Target, a tail assembly chaperone from a viral metagenome: MSNDKLENIIGSGIPITIKGKEYKLGVFGMRDLADFRQYIKGQRIKIIQESIVNDADRYKAINDTLDGNVNETKELSTMDGVCFMLWKSLQKYQPEMTLKNVDDLIDLNNISEISNVIMKIGGQVKNPPMRAKKK

Starting binder: DEEEIEEEEEEVEEELVEIAEEELEGDDEDMMALFFAIFAIVFLKHFAKKLPKKQRKQFIKQVKNFIKNYKN

Structure prediction before any mutation:
């Protein structure tokens, strides 16, 4: 029992075909979300460094960004957010994949097929059969 | 009917945002519900209306299955 469960968790990847090639999706986890927060802050800091000339104002803006929060719902609910999540998931089994590769991979022609596969899996993976409430 | 589909899309989008916010407030190591919810939200916002009605209805059905299973 335990060995079969562990092997499924470790050896599992969710297969998906994109533009005729097979890929495997890994788990998007809390560390990937933390990476996203850092990615957003990094992009904000890059913009601050390129646009604020006054040293004191620039330093303050950078520190405010580092200390501030990211509105994850809004930032993730964009095409950039989807690409980042898909990238981190794909990277688990395709470590050479870049965010640029993922951005180039998704287009209007394949987005509905990709989304249908993802949502079908989402409906099957999350809920246990018994709905074990009261943990 | 286009108007009915748009209303249904707005309804499920609102539920998906609630799921995403709930997951972001939680401490779960596995964030796959967040992954699925965000993917659906972006699709509904930016791509769904560019597709034939049949494909939009199919996607909505799958999103509704996801939402139902998440809440159960």
């Amino acid at each position: 029992m335990s060995n079969d469960k562990l092997e499924n968790i470790i050896g599992s990847g969710i297969p998906i075909t994109i533009k005729g090639k097979e890929y495997k999706l890994g788990v998007f986890g809390m560390r990937d979300l933390a990476d996203f927060r850092q990615y957003i802050k990094g992009q904000r800091i890059k913009i601050i460094q390129e646009s604020i000339v006054n040293d004191a104002d620039r330093y303050k803006a950078i520190n405010d960004t580092l200390d501030g929060n990211v509105n994850e719902t809004k930032e993730l609910s964009t095409m950039d957010g989807v690409c980042f999540m898909l990238w981190k998931s794909l990277q688990k089994y395709q470590p050479e994949m870049t965010l640029k590769n993922v951005d180039d991979l998704i287009d209007l022609n394949n987005i509905s097929e990709i989304s249908n596969v993802i949502m079908k899996i989402g409906g099957q993976v999350k809920n246990p059969p018994m709905r074990a409430k009261k943990k | 009917d286009e108007e009915e589909i748009e209303e249904e899309e707005e309804e499920v989008e609102e539920e998906l945002v609630e799921i995403a916010e709930e997951e972001l407030e939680g401490d779960d190591e596995d964030m796959m519900a967040l992954f699925f919810a965000i993917f659906a939200i972006v699709f509904l916002k930016h791509f769904a209306k560019k597709l034939p009605k049949k494909q939009r209805k199919q996607f909505i059905k799958q999103v509704k299955n996801f939402i139902k299973n998440y809440k159960n």

All structures here are predictions, and every effect on binding is computed from them rather than measured.

## Mutant 1

What does M32V+I38V, in the binder's second helix, do to the starting design?

Result: It is predicted to destabilize the complex greatly. Met32 lies against target Val27 and Phe28, whereas Val32 only grazes Ile10 and Val27. Val38 still meets target Leu76 and Met85, but binder Glu29 loses its backbone hydrogen bond to target Met30. Valine may be too short at 32, though neither mutation is isolated.

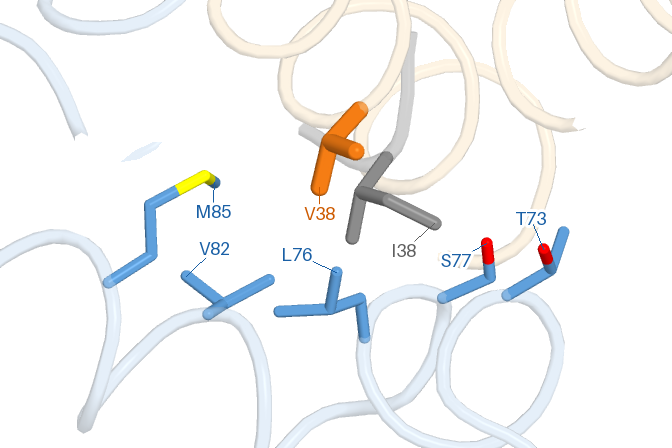
I38V, with the old side chain gray, the new one orange, and target residues including Leu76 and Met85 blue. Each close-up shows one of several predicted models, with close polar atoms joined by dashes; a bond that most other predictions lack is treated as absent in the text.

## Mutant 2

How does the starting design respond to E21I, in the first helix?

Result: Destabilization is predicted. Glu21 rests against target Thr73, which isoleucine hardly reaches. Glutamate's longer, polar side chain may better suit this polar neighbour.

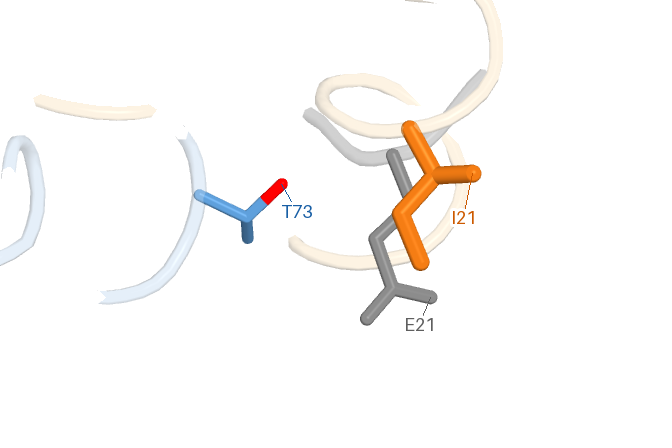
E21I beside target Thr73.

## Mutant 3

What happens with E29M+V42I+K50Y?

Result: The complex is predicted to be far less stable than with the starting design. Originally, Glu29 makes a backbone hydrogen bond to target Met30, Val42 sits against target Ser77, Thr78 and Val82, and Lys50 brushes target Leu108. The mutant cannot be placed reliably on the target, so its contacts offer no explanation.

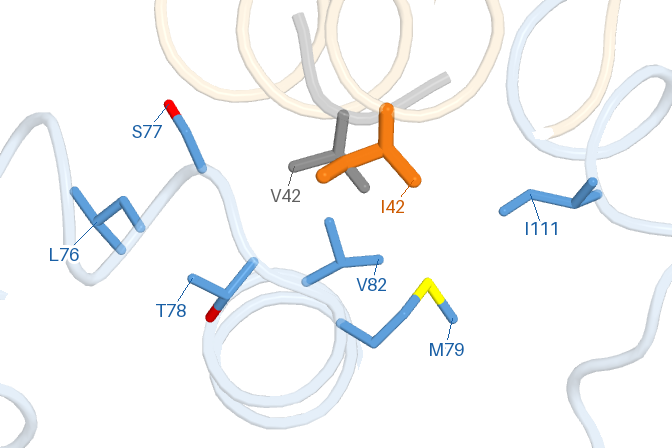
V42I among target Ser77, Thr78 and Val82.

## Mutant 4

What is the effect of Q55H, in the third helix?

Result: Predicted stability is essentially unchanged. Neither glutamine nor histidine keeps a consistent contact with the target, which probably explains the indifference. The starting design remains the best so far.

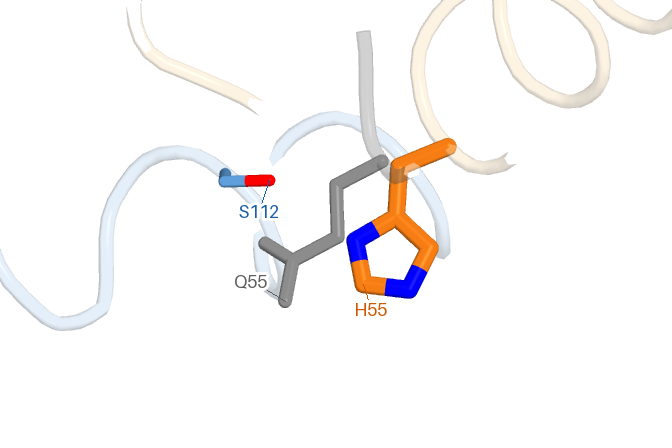
Q55H with target Ser112.

## Mutant 5

How does G26A+F43Y fare?

Result: It is predicted to stabilize the complex and becomes the best design so far. Like phenylalanine, Tyr43 lies on target Ser112 and Ser115, and its hydroxyl may suit that polar patch. Ala26 gains a light touch on target Arg131 and could steady the first helix, since alanine favors helices more than glycine does.

Binder Glu23 also gains a salt bridge to Arg131, and the backbone bond to target Met30 shifts from binder Glu29 to Asp28. Either mutation could be responsible.

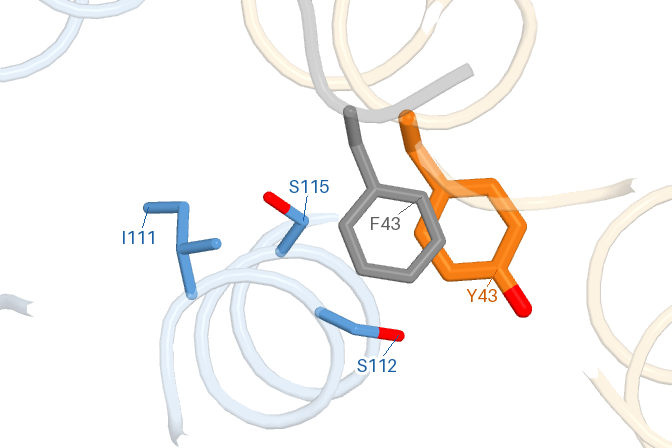
F43Y beside target Ile111, Ser112 and Ser115.

## Mutant 6

What follows from adding E22K+F36L+F59L to that design?

Result: A large destabilization is predicted. Leu36 retains the ring's contacts with target Ile118 and Gly122, but Leu59 only skims target Met119, where Phe59 covered both Asn116 and Met119. Position 22 has no lasting contact either way, and binder Asp28 loses its backbone bond. Reduced aromatic surface is a plausible cause, though the charge reversal could contribute.

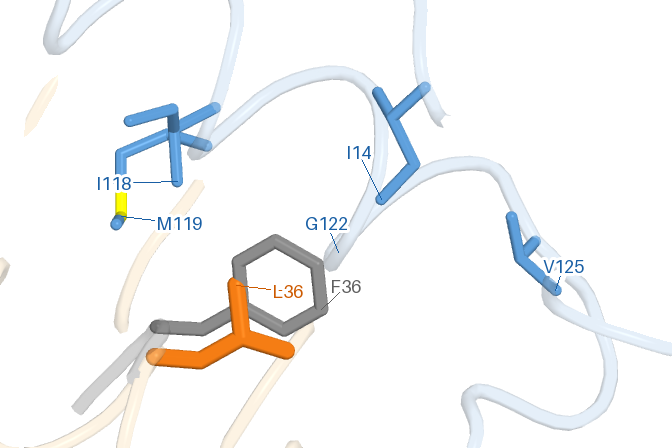
F36L near target Ile118, Met119 and Gly122.

## Mutant 7

How does Y43H+N69A compare with the best design so far?

Result: The pair is predicted to destabilize the complex strongly. His43 stays on target Ser112 and Ser115, but Ala69 cannot make Asn69's hydrogen bond to the backbone of target Gly123. The binder's Glu23 salt bridge and Asp28 backbone bond also disappear. These polar losses may explain the decline, which cannot be pinned on one mutation.

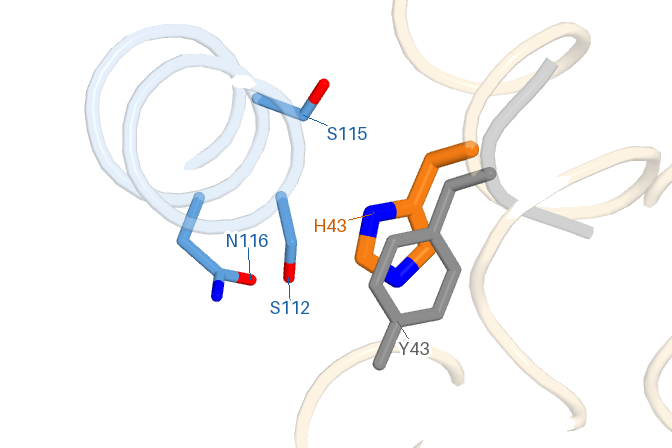
Y43H with target Ser112, Ser115 and Asn116.

## Mutant 8

What does L24I, which moves a side-chain branch closer to the backbone, do?

Result: The mutation is predicted to stabilize the complex and is carried forward. From the first helix, both isomers contact target Leu33, Glu72 and Thr73. Isoleucine's shape may fit more snugly, but the unchanged partners do not reveal why.

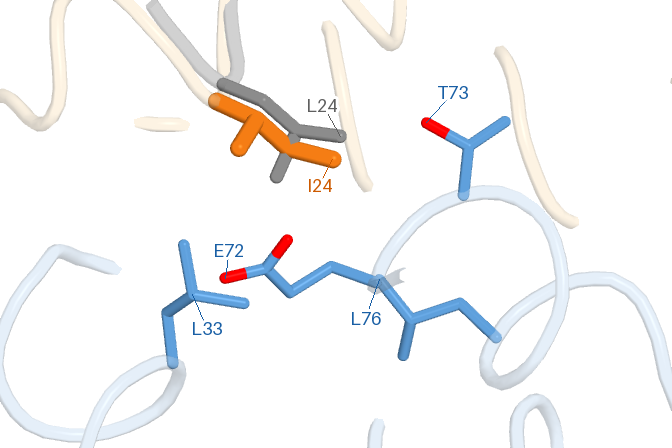
L24I among target Leu33, Glu72, Thr73 and Leu76.

## Mutant 9

With Ile24 in place, what comes of D27A+L34F+I41T?

Result: Predicted stability falls sharply. Leu34 contacts target Leu76, while Phe34 also reaches Phe28, Leu33 and Met85. Ala27 settles against target Met30, and position 41 still just grazes target Ser77. However, binder Ile24 loses target Glu72 and Thr73. The larger ring may gain its contacts by displacing the first helix, although it is not tested alone.

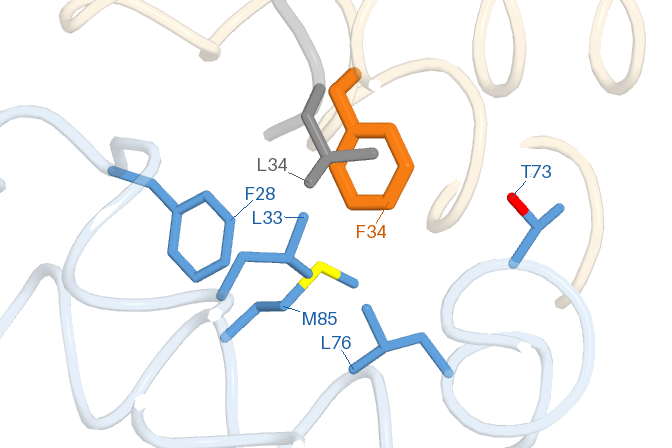
L34F among target Phe28, Leu33, Leu76 and Met85.

## Mutant 10

What is expected of M32Y+Q62L?

Result: This mutant is predicted to destabilize the complex severely. Leu62 keeps glutamine's contact with target Lys120 and adds Met119. Tyr32, though, gives up methionine's hold on target Val27 and Phe28 without finding a steady replacement, and binder Met31 also leaves Phe28. The losses cluster around position 32, suggesting that the trouble lies there.

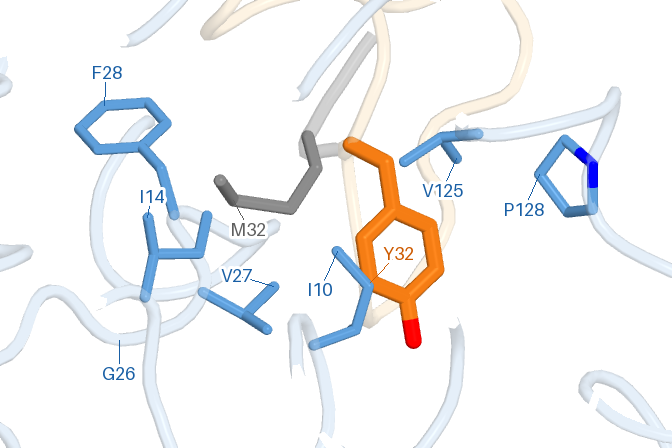
M32Y with target Ile10, Val27 and Phe28.

## Mutant 11

How does E23K+F39M affect the complex?

Result: The prediction is a less stable complex. Met39 keeps the ring's partners, target Val82, Leu86, Ser115 and Ile118, and adds Met85. Position 23 has no persistent contact in either this mutant or the best design so far. Elsewhere, binder Ile24 loses target Leu33, and binder Asp28 loses its backbone bond. Flexible methionine may fill the hydrophobic site less well, but an effect of Lys23 cannot be excluded.

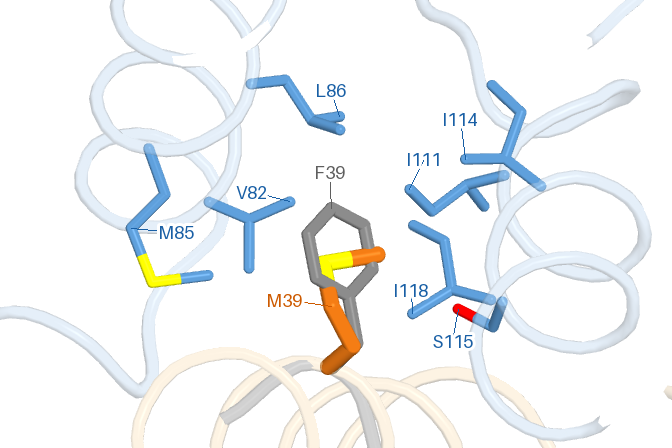
F39M among target Val82, Met85, Leu86 and Ile118.

## Mutant 12

What does M32Y do alone?

Result: By itself it is predicted to destabilize the complex greatly. Tyr32 here contacts target Ile10, Val27 and Pro129, but misses methionine's partner Phe28. Binder Met31 loses Phe28 too, binder Leu34 leaves target Leu76, and the backbone bond from binder Asp28 breaks. A bulky, rigid ring apparently fits poorly here, which could also account for mutant 10.

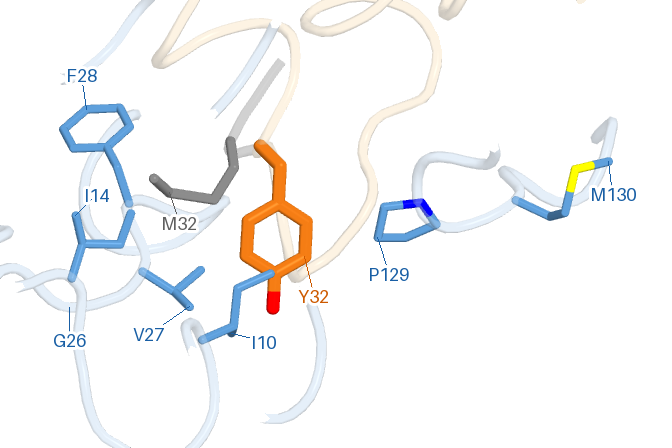
M32Y with target Ile10, Val27, Phe28 and Pro129.

## Mutant 13

What happens with D27S+E29D+Q62L?

Result: Together they are predicted to stabilize the complex, giving a new best design so far. Where Gln62 met target Lys120, Leu62 spans Asn116, Met119 and Lys120, plausibly covering the methionine and the lysine's hydrocarbon stem. Binder Ala40 gains contact with Met119 as binder Val63 loses it.

In the binder's loop, Ser27 touches target Met30 and Leu33 as lightly as aspartate did, and Asp29 loosens Glu29's contact with Met30. Leucine's broader packing is an appealing explanation, but the loop mutations may share the credit.

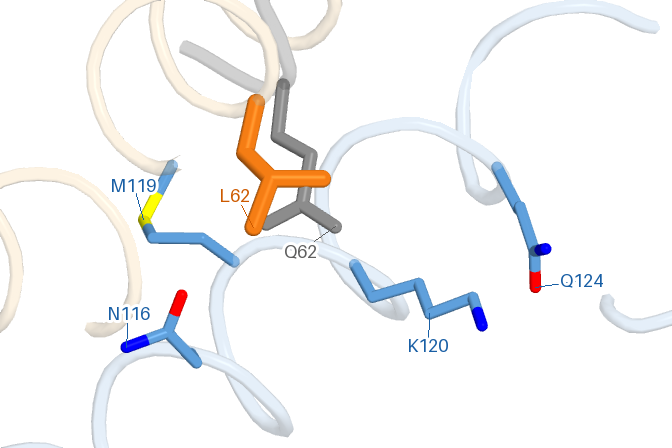
Q62L beside target Asn116, Met119 and Lys120.

## Mutant 14

How does that design respond to D29L+Q55Y+F59L?

Result: A major loss of stability is predicted. Beforehand, Asp29 skims target Val27 through Met30, Gln55 brushes target Ser112, and Phe59 covers target Ser115, Asn116 and Met119. No dependable bound arrangement emerges for the mutant, leaving the cause uncertain. F59L also appears in mutant 6, which casts suspicion on it without isolating it.

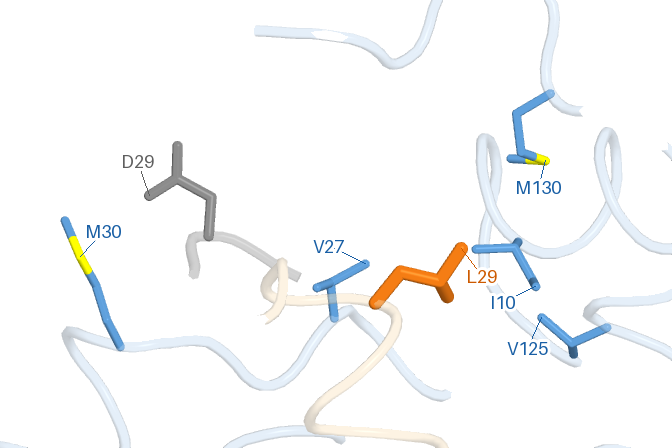
D29L laid onto the earlier design's pose, near target Val27 and Met30.

## Mutant 15

What does adding a hydroxyl through F66Y do?

Result: The complex is predicted to be about as stable as before, and Phe66 is retained. Either ring lies against target Met119 and Gly122, so the hydroxyl seems to add little.

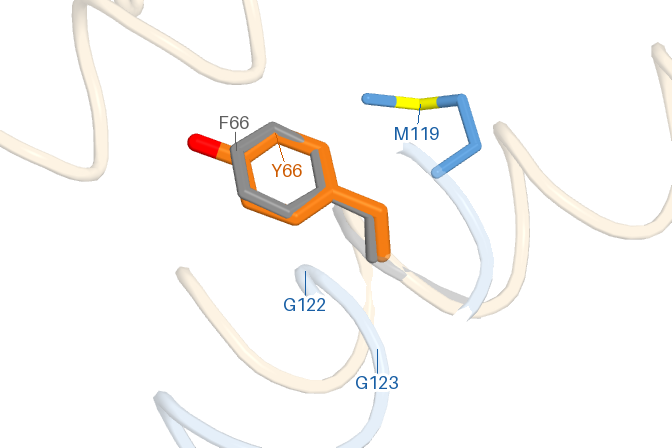
F66Y beside target Met119, Gly122 and Gly123.

## Mutant 16

What about the same substitution in the second helix, F36Y?

Result: No appreciable change in stability is predicted, and Phe36 stays. Tyrosine preserves the contacts with target Ile118, Ile121 and Gly122 while losing Val125, suggesting that the shared ring does most of the work.

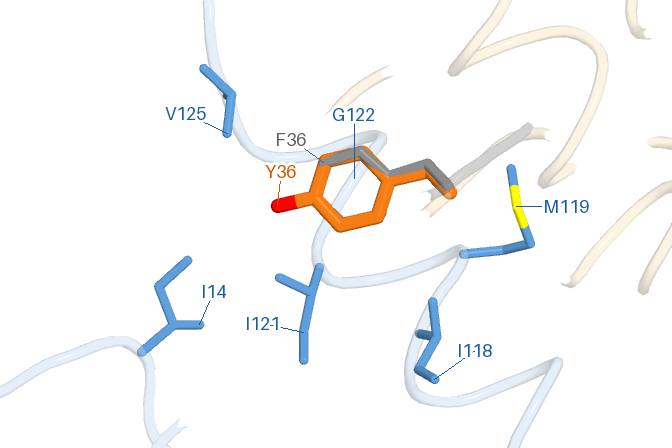
F36Y among target Ile118, Ile121, Gly122 and Val125.

## What the target wants

The best design overall: DEEEIEEEEEEVEEELVEIAEEEIEASDDDMMALFFAIFAIVYLKHFAKKLPKKQRKQFIKLVKNFIKNYKN

It carries L24I+G26A+D27S+E29D+F43Y+Q62L and is predicted to form a far more stable complex than the starting design.

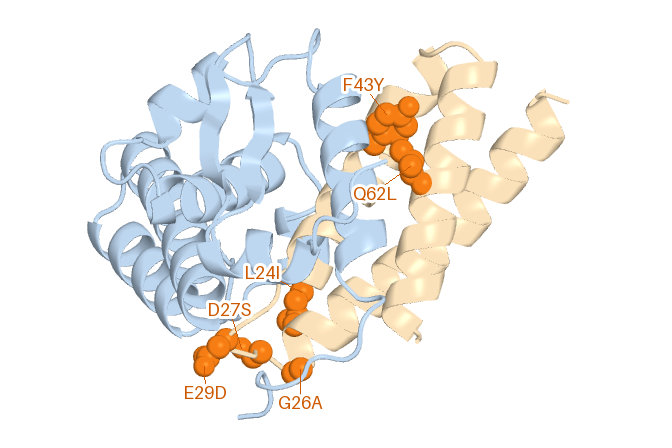
The final complex, with the target pale blue, the binder pale orange, and side chains that differ from the start as orange spheres.

The predictions favor a largely hydrophobic face on the binder's second helix. Leu34, Phe35, Ile38, Phe39, Val42 and Phe47 cover a surface that includes target Leu76, Met79, Val82, Met85, Leu86 and Ile118, while Tyr43 meets target Ser112 and Ser115. Binder Phe36, Phe59, Leu62 and Phe66 gather around target Met119 and Gly122, with tyrosine tolerated at 36 or 66.

Elsewhere on the binder, the predictions prefer isoleucine to leucine at 24, glutamate to isoleucine at 21, and flexible methionine at 32. Hydrogen bonds flank the hydrophobic face: the backbones of binder Asp28 and Met31 pair with target Met30 and Phe28, and binder Asn65 and Asn69 reach the backbone of target Gly123.

The clearest thing to avoid is tyrosine at 32. Valine at 32, phenylalanine at 34, nonaromatic replacements at 36, 39 or 59, and alanine at 69 also look unfavorable in the predictions, though that evidence comes only from combined mutations.